Design review of a minibinder against a Streptomyces HxlR-type protein

The target was an HxlR-type helix-turn-helix domain-containing protein from Streptomyces, and the sequence used may cover only one domain.

Target sequence: MTRTPLADVACSIARATDLFGDAWTALIMRDVLTGVTRFDDLAHDLGISRKVLAARLARLVEEGVLIRERYQERPPREHYRATAKGEELYPVLLALMEWGDRWYAGSAGPPARIRHLGCGRDTTPVSACAHCGEPLTVGNTTQLPGPGGRTGPGTRVLSPLLAAREG

The site centered on a helix with small hydrophobic side chains set among charged ones. The binder was a 67-residue minibinder.

Starting sequence: MTPEEKAAKRREAVEEMRAYIRRILGPDFTGEADGDEDDMRELVREGFFRPNTEENRLLHRLFLEDQ

Folding the sequences together gives this model.
């Protein structure tokens, strides 16, 4: 057997972090979702090499998270826009930002604020139950096995633990 | 793997990354022309290739290990 089962970890978090789990990819998505969308502006804002940025954008385009759009023909110029799939990362970024602000903001306070346009207030994200609206916590939820679950690398202890909870 | 085989595999990985970028972002993409081993090393170091496949673990050995 030449292939390790690690590549087949049955975990949606593992799948998401395969795409999104490096710092530059998250910051690229932050920039695009907030209006920094041109290649040169991204490279300048993030301070990474153009070749490194190109590789990360190519993966995001290939995965259907971003679309590159030509907005000028002569010279050709492109910007990047999030797809619906890419826009779904925004609440994840807001959760990361809130947690980072709470534990790691400096004495000057959070670097940025989020204003909810519907109610006009500065706000933070809340994860809530889809059925009753109660905020979700580690203390008021339990994880159970799902139909895609398997015991293997990354779940050798977890999957049996979850199965024991149902049975 | 000999040092010569490692060097050849590093060059192959660089060319595959260049081809990948050209295929996805298009041949007219400015800035695609000059990626090199140092760019690959930076990508690997920064976690672009998660070491959760054998192919990606090879890239970690090729670009982050001294041998």
């Amino acid at each position: 057997m030449t292939r390790t089962p690690l590549a087949d970890v049955a975990c949606s978090i593992a799948r998401a972090t395969d795409l999104f789990g490096d710092a530059w990819t998250a910051l690229i998505m932050r920039d695009v979702l907030t209006g920094v969308t041109r290649f040169d502006d991204l490279a300048h804002d993030l301070g990474i090499s153009r070749k490194v940025l190109a590789a990360r954008l190519a993966r995001l385009v290939e995965e259907g998270v971003l679309i590159r759009e030509r907005y000028q023909e002569r010279p050709p110029r492109e910007h990047y826009r999030a797809t619906a799939k890419g826009e779904e990362l925004y609440p994840v970024l807001l959760a990361l930002m809130e947690w980072g602000d709470r534990w790691y903001a400096g004495s000057a306070g959070p670097p940025a604020r989020i204003r909810h346009l519907g109610c006009g207030r500065d706000t933070t994200p809340v994860s809530a139950c889809a059925h009753c609206g109660e905020p979700l916590t580690v203390g008021n939820t339990t994880q159970l096995p799902g139909p895609g679950g398997r015991t293997g690398p990354g779940t050798r202890v977890l999957s049996p633990l979850l199965a024991a909870r149902e049975g | 793997m000999t040092p010569e085989e490692k060097a050849a595999k590093r060059r192959e990985a660089v060319e595959e990354m260049r081809a990948y970028i050209r295929r996805i972002l298009g041949p007219d993409f400015t800035g695609e022309a000059d990626g090199d081993e140092d760019d690959m090393r930076e990508l690997v170091r920064e976690g672009f290739f998660r070491p959760n496949t054998e192919e990606n673990r090879l890239l970690h050995r090729l670009f982050l290990e001294d041998q």

At the start, Tyr20, Ile21, Ile24 and Leu25 of the binder's first helix covered target Ala54, Ala55, Ala58, Val61 and Glu62. Its second helix lay against target Lys51, Val52 and Trp24, and the following loop placed Phe48 against target Ala55, Arg56 and Arg59. All structures and binding effects were computed with a model, not measured.

Round 1 introduced D28E+E46D+R50K, and predicted affinity increased. In the loop after the first helix, Glu28 formed a salt bridge with target Arg70, which the shorter aspartate had only grazed, though it also approached the like charge of target Glu78. Asp46 in the second helix kept the hydrogen bond and packing with target Trp24 but gave up the salt bridge to Arg56. Binder Lys50 lost the arginine's hydrogen bond to the backbone of target Gly21. The new salt bridge may have outweighed these losses, but it was not tested alone. All three substitutions were carried forward.

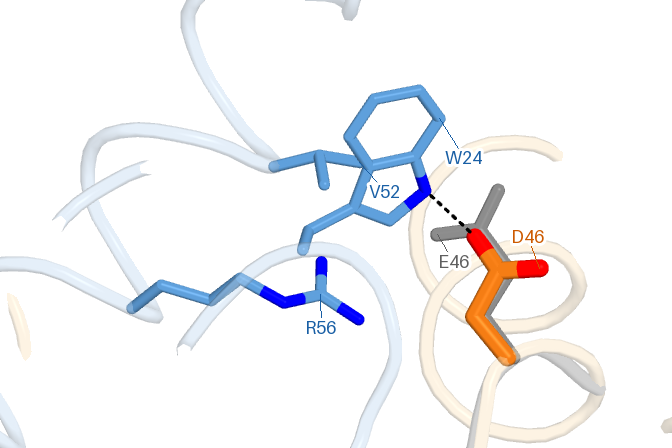
E46D beside target Trp24, Val52 and Arg56, with the old side chain gray, the new one orange and the target residues blue. Dashes in these pictures mark polar contacts in a single prediction; the discussion ignores those that don't recur across predictions.

In round 2, G35I+V44F was computed to be favorable. Loop residue Ile35 rested against target Lys51, which glycine had hardly reached, and the backbone of binder Asp34 gained a hydrogen bond to that lysine. Binder Asp39 lost its bond to target Ser49. Position 44 in the second helix had no lasting target contact before or after, so any contribution from it was presumably indirect. Both substitutions were kept.

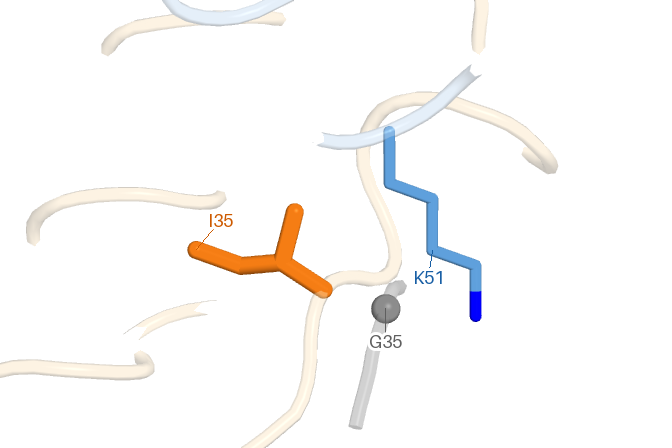
G35I next to target Lys51.

Round 3 tried E32A+E42I+D46L, which ranked far lower than the best design so far. The variant could not be placed reliably on the target. Previously, loop residue Glu32 had contacted target Phe39 and paired with target Arg50, while in the second helix Glu42 had touched target Val52 and Asp46 had hydrogen-bonded to target Trp24. Nonpolar side chains could not replace the polar interactions, a plausible reason for the decline. The variant was dropped.

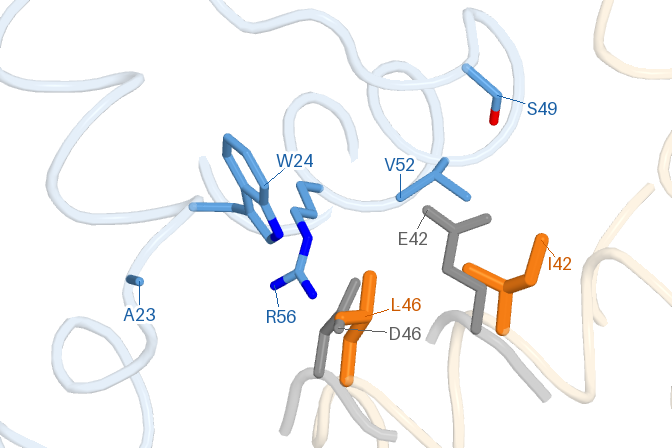
D46L and E42I with target Ala23, Trp24, Ser49, Val52 and Arg56.

Y20K+D34Y+G47Y, in round 4, was predicted to diminish binding greatly and was discarded. No dependable bound arrangement emerged. Binder Tyr20 had covered target Ala58 and hydrogen-bonded to Glu62, and a flexible lysine may have been a poor substitute for its ring. The bulky tyrosines at loop positions 34 and 47 could also have disturbed the binder's backbone.

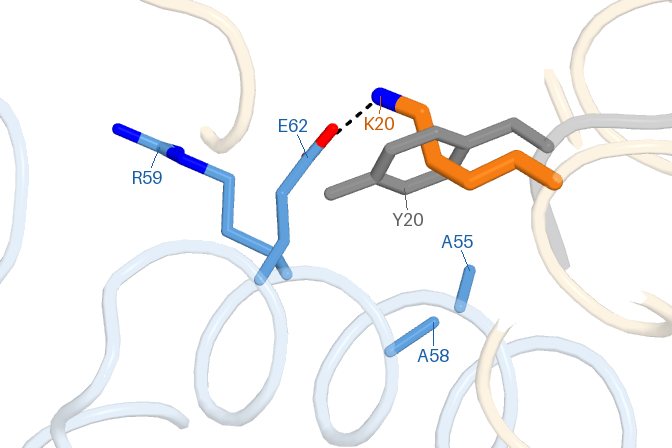
Y20K with target Ala55, Ala58, Arg59 and Glu62.

With L25F+E32F+F48A in round 5, predicted affinity decreased sharply. Binder Phe25 retained the leucine's contacts and added packing against target Arg68 and Tyr80. However, Phe32 could not form the salt bridge to target Arg50, and Ala48 lost the packing against target Ala55 and Arg59 while keeping its backbone hydrogen bond. Those losses probably mattered more than the added surface, and the round 2 design stayed in place.

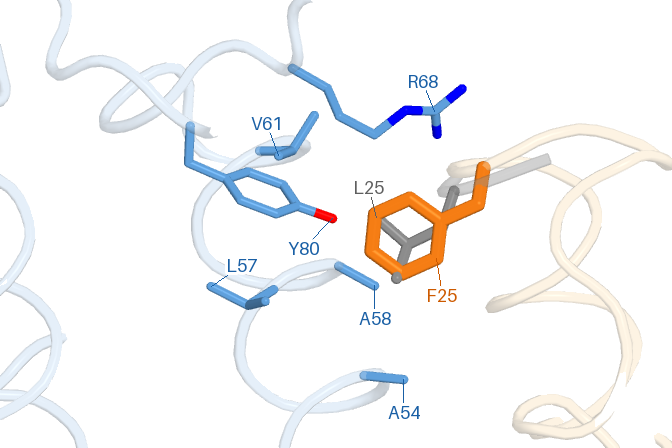
L25F among target Ala54, Leu57, Ala58, Val61, Arg68 and Tyr80.

Round 6 combined I35T+L43W+N52F and was far inferior by the score. Thr35 let go of target Lys51, and loop residue 52 moved from target Leu6 and Ala7 to Val9. In the second helix, Trp43 touched more of the target than leucine had, but neighboring Glu42 and Asp46 lost their contacts with target Val52 and Trp24, respectively. The large indole may have displaced that helix. None of these substitutions was kept.

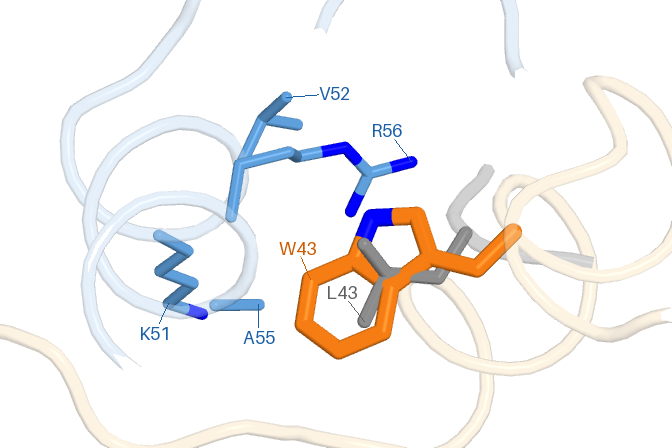
L43W facing target Lys51, Val52, Ala55 and Arg56.

In round 7, Y20W+D46H+G47H was computed to be strongly unfavorable and was set aside. Trp20 preserved the hydrogen bond to target Glu62 and spread onto Ala55 and Arg59. Binder His46 lost the aspartate's hydrogen bonds and packing with target Ala23 and Trp24, and binder His47 found no stable partner. This suggested damage at the end of the second helix, although the tryptophan could not be cleared of blame.

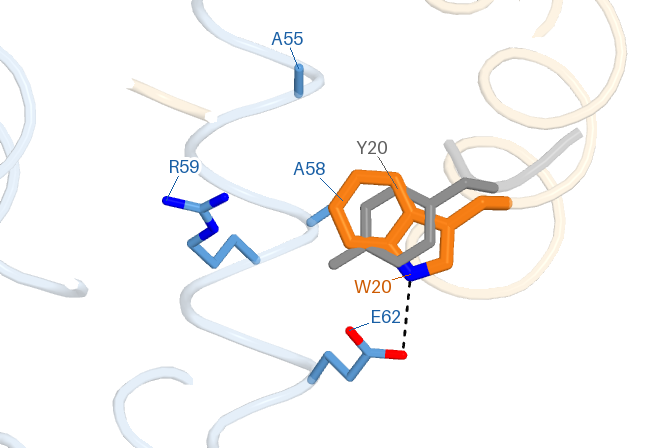
Y20W alongside target Ala55, Ala58, Arg59 and Glu62.

The round 8 pair, I21A+F29V, ranked much lower. Ile21 in the first helix had covered target Ala54 and Ala55, whereas alanine merely brushed Ala58. In the binder's loop, Val29 no longer reached target Phe39. Because target alanines protrude so little, the binder probably had to supply the bulk to meet them. The pair was not retained.

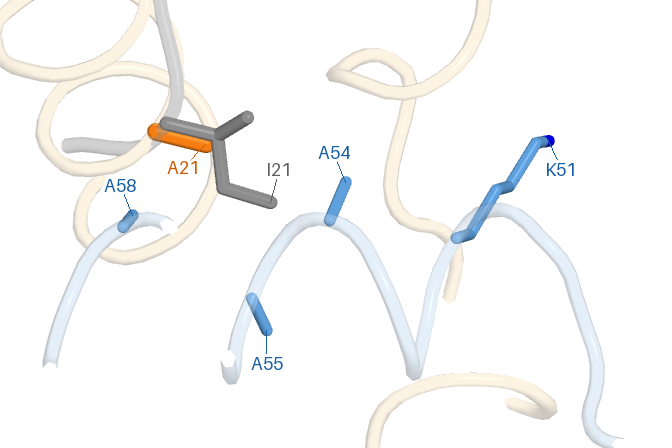
I21A opposite target Lys51, Ala54, Ala55 and Ala58.

Round 9 tested I21M+L43K+F48R, and predicted affinity decreased steeply. The model found no trustworthy placement for the variant, which was rejected. Binder Leu43 and Phe48 had covered a patch around target Val52 and Ala55, bordered by Lys51, Arg56 and Arg59. Positive charges there would be expected to meet repulsion and to be costly to bury. The effect of binder Met21 could not be separated out.

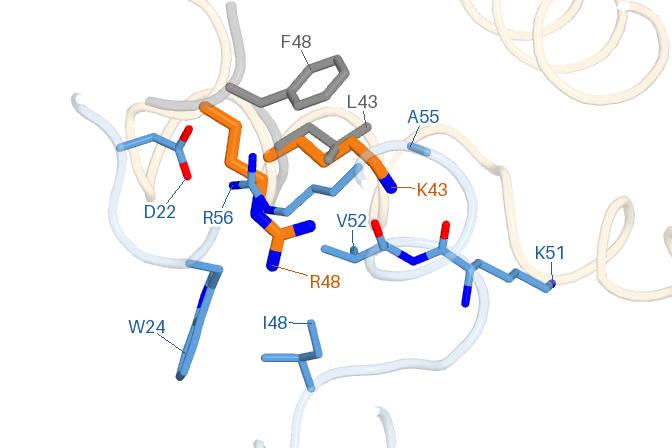
F48R and L43K, superimposed on the earlier design's pose, near target Trp24, Lys51, Val52, Ala55 and Arg56.

I21L+E28R+N52S followed in round 10 and was predicted to diminish binding substantially. Arg28 touched target Pro76 but exchanged a salt bridge, here modelled with target Arg68, for a position near the like charge of Arg70. Binder Leu21 lost target Ala54, and Ser52 lost target Leu6. Packing also thinned elsewhere along the first helix. Repulsion and looser packing may both have contributed, and the substitutions were dropped.

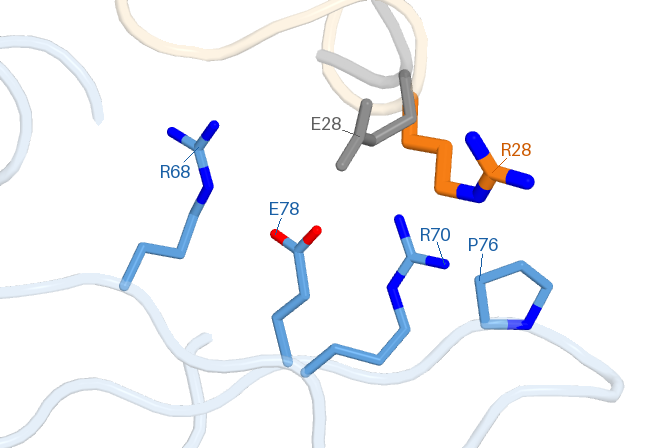
E28R near target Arg68, Arg70, Pro76 and Glu78.

Round 11 made L25I+E32L+L43E, which was markedly inferior by the score and was not adopted. The predicted complex was too uncertain to yield contacts. Leu32 removed the charge that had paired with target Arg50, and Glu43 put a carboxylate where leucine had met target Val52 and Ala55. Beta-branched Ile25 might also have fitted less well against target Leu57 and its neighbors.

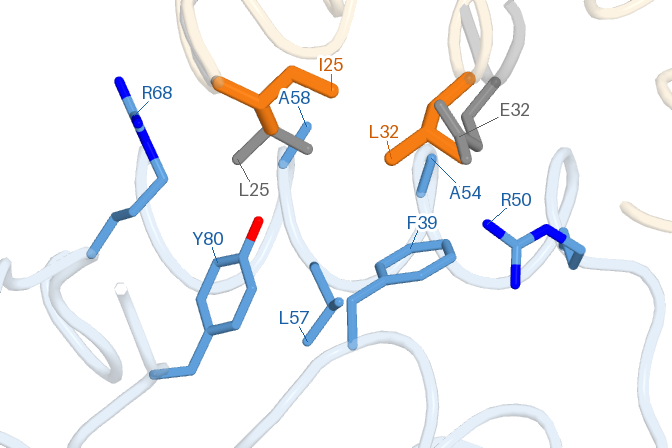
L25I and E32L with target Phe39, Arg50, Ala54, Leu57, Ala58 and Arg68.

In round 12, E28D+F48I+N52T ranked far lower. Asp28 formed salt bridges with target Arg68 and Arg70, but Ile48 lost both the contact with target Ala55 and the backbone hydrogen bond to Arg59. Binder Thr52 held target Leu6 without Ala7, and binder Asp46 lost its hydrogen bond to target Trp24 while gaining a salt bridge to Arg56. The phenyl ring at position 48 may have helped seat this whole stretch. The round 2 design remained the best design so far.

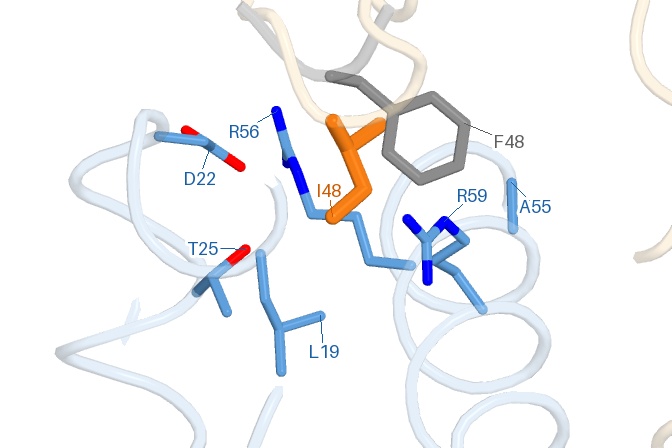
F48I surrounded by target Leu19, Asp22, Thr25, Ala55, Arg56 and Arg59.

Round 13 tried I24V+F29I+T30A, which was predicted to boost binding. Val24 in the first helix kept the contacts with target Ala58, Val61 and Glu62 and added a backbone hydrogen bond to Arg68, while binder Leu25 gained target Val61. In the loop, Ile29 reached target Ala54 as well as Phe39, and position 30 stayed out of contact. Somewhat smaller side chains may have let this segment settle closer, with isoleucine retaining reach that valine had lacked at position 29. All three substitutions were carried forward.

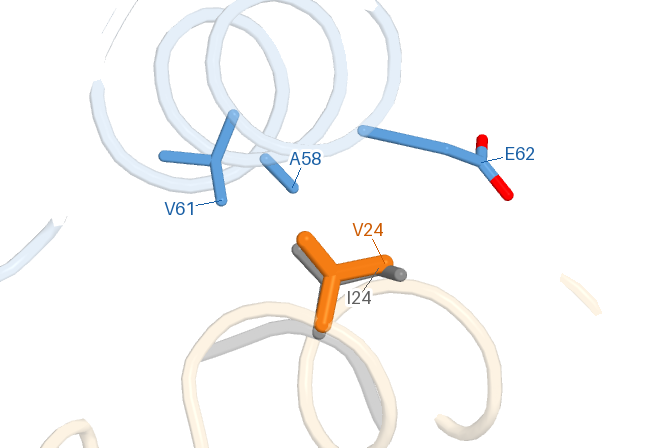
I24V against target Ala58, Val61 and Glu62.

E28I+G47A+F48W, in round 14, was computed to be highly unfavorable relative to the round 13 design. Ile28 touched target Pro76 and Glu78 but forfeited the salt bridge to Arg70. Binder Trp48 lost the phenylalanine's packing and backbone hydrogen bond and only skimmed target Asp22, and binder Ala47 made no sustained contact. The indole may have been too large, or the turn may have needed glycine. The variant was discarded.

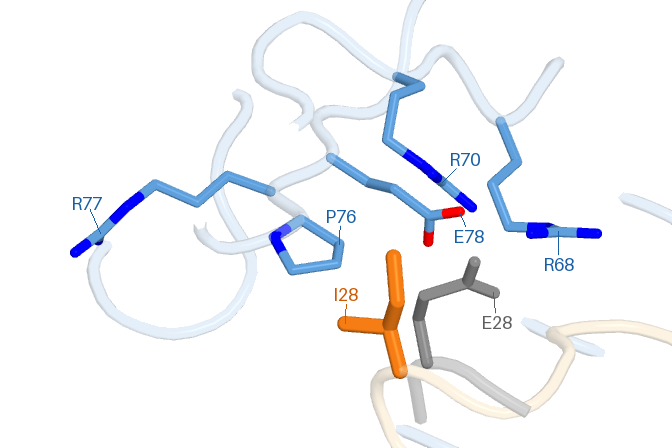
E28I beside target Arg68, Arg70, Pro76, Arg77 and Glu78.

After L25E+E32K in round 15, predicted affinity decreased greatly. Glu25 made a salt bridge with target Arg68 and hydrogen bonds to Tyr80 and the Ala58 backbone, but lost the packing against Ala54 and Val61. Binder Lys32 paired with target Asp40 in place of Arg50, and binder Glu28 lost its bridge to target Arg70. The new polar contacts probably did not repay the cost of placing a charge in a largely hydrophobic patch. Neither substitution was kept.

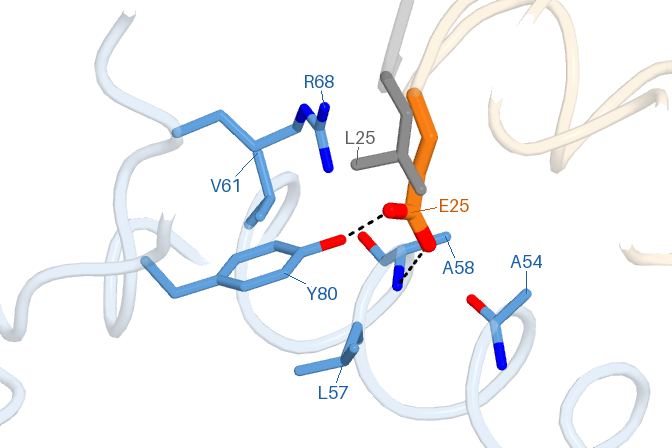
L25E among target Ala54, Leu57, Ala58, Val61, Arg68 and Tyr80.

Round 16 tested Y20M+D46E, which ranked lower and was left behind. Met20 still touched target Ala58 but lost the packing and hydrogen bond with Glu62, and nearby binder residues 24, 25 and 29 also shed contacts. Glu46 retained target Trp24 and restored the salt bridge to Arg56. The contacts pointed to the missing tyrosine as the likelier cause, without proving it.

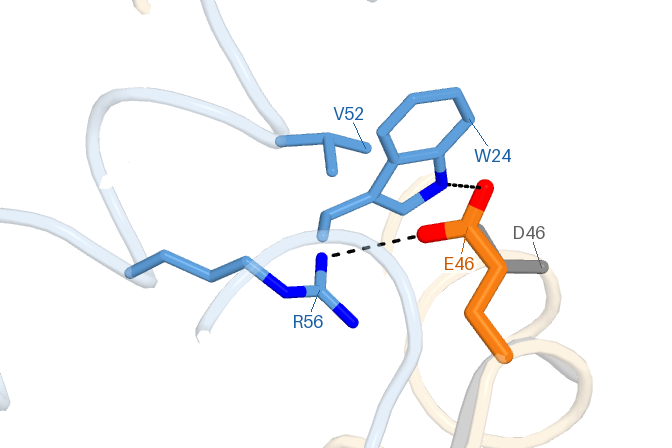
D46E with target Trp24, Val52 and Arg56.

In round 17, G31L+E32K+D39S was inferior by the score. Lys32 again switched from target Arg50 to Asp40, loop residue Leu31 found no regular partner, and Ser39 in the second helix still touched target Lys51. Hydrogen bonds from binder Asp34 to target Lys51 and from binder Asp46 to target Trp24 disappeared, which may have outweighed new contacts elsewhere. These substitutions were not carried forward.

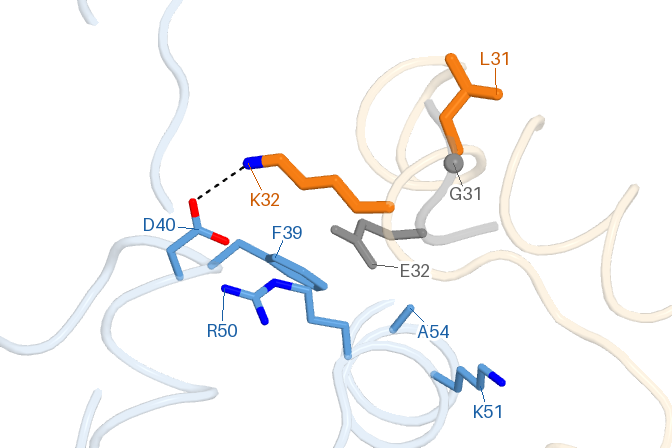
E32K and G31L near target Phe39, Asp40, Arg50, Lys51 and Ala54.

The best design overall came from round 13 and ranked far higher than the start. It carried I24V+D28E+F29I+T30A+G35I+V44F+E46D+R50K, and its interface was predicted with confidence.

Final sequence: MTPEEKAAKRREAVEEMRAYIRRVLGPEIAGEADIDEDDMRELFRDGFFKPNTEENRLLHRLFLEDQ

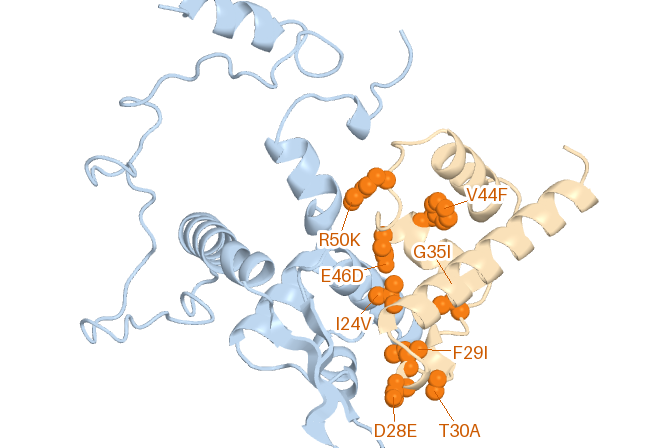
The whole final complex, with the target pale blue, the binder pale orange and the side chains that differ from the start as orange spheres.

Because substitutions always came in groups, the preferences at single positions remained inferences. The predictions favored a closely fitted hydrophobic center: binder Ile21, Val24, Leu25 and Leu43 over the target helix from Val52 to Val61, with Ile29 on target Phe39 and Ile35 along target Lys51. They favored tyrosine at position 20, hydrogen-bonded to target Glu62, and phenylalanine at position 48, against target Ala55, Arg56 and Arg59. Around that center they preferred acids, with Glu28 facing target Arg68 or Arg70, Glu32 facing target Arg50, and Asp46 bonded to target Trp24.

The predictions argued against charges at binder positions 25, 43 and 48, tryptophan at 20, 43 or 48, alanine at 21 or 48, replacement of Gly47, and removal of the acids at 28, 32 and 46. They favored moderate changes in hydrophobic size that preserved the existing packing and the backbone hydrogen bonds to target Lys51, Arg59 and Arg68.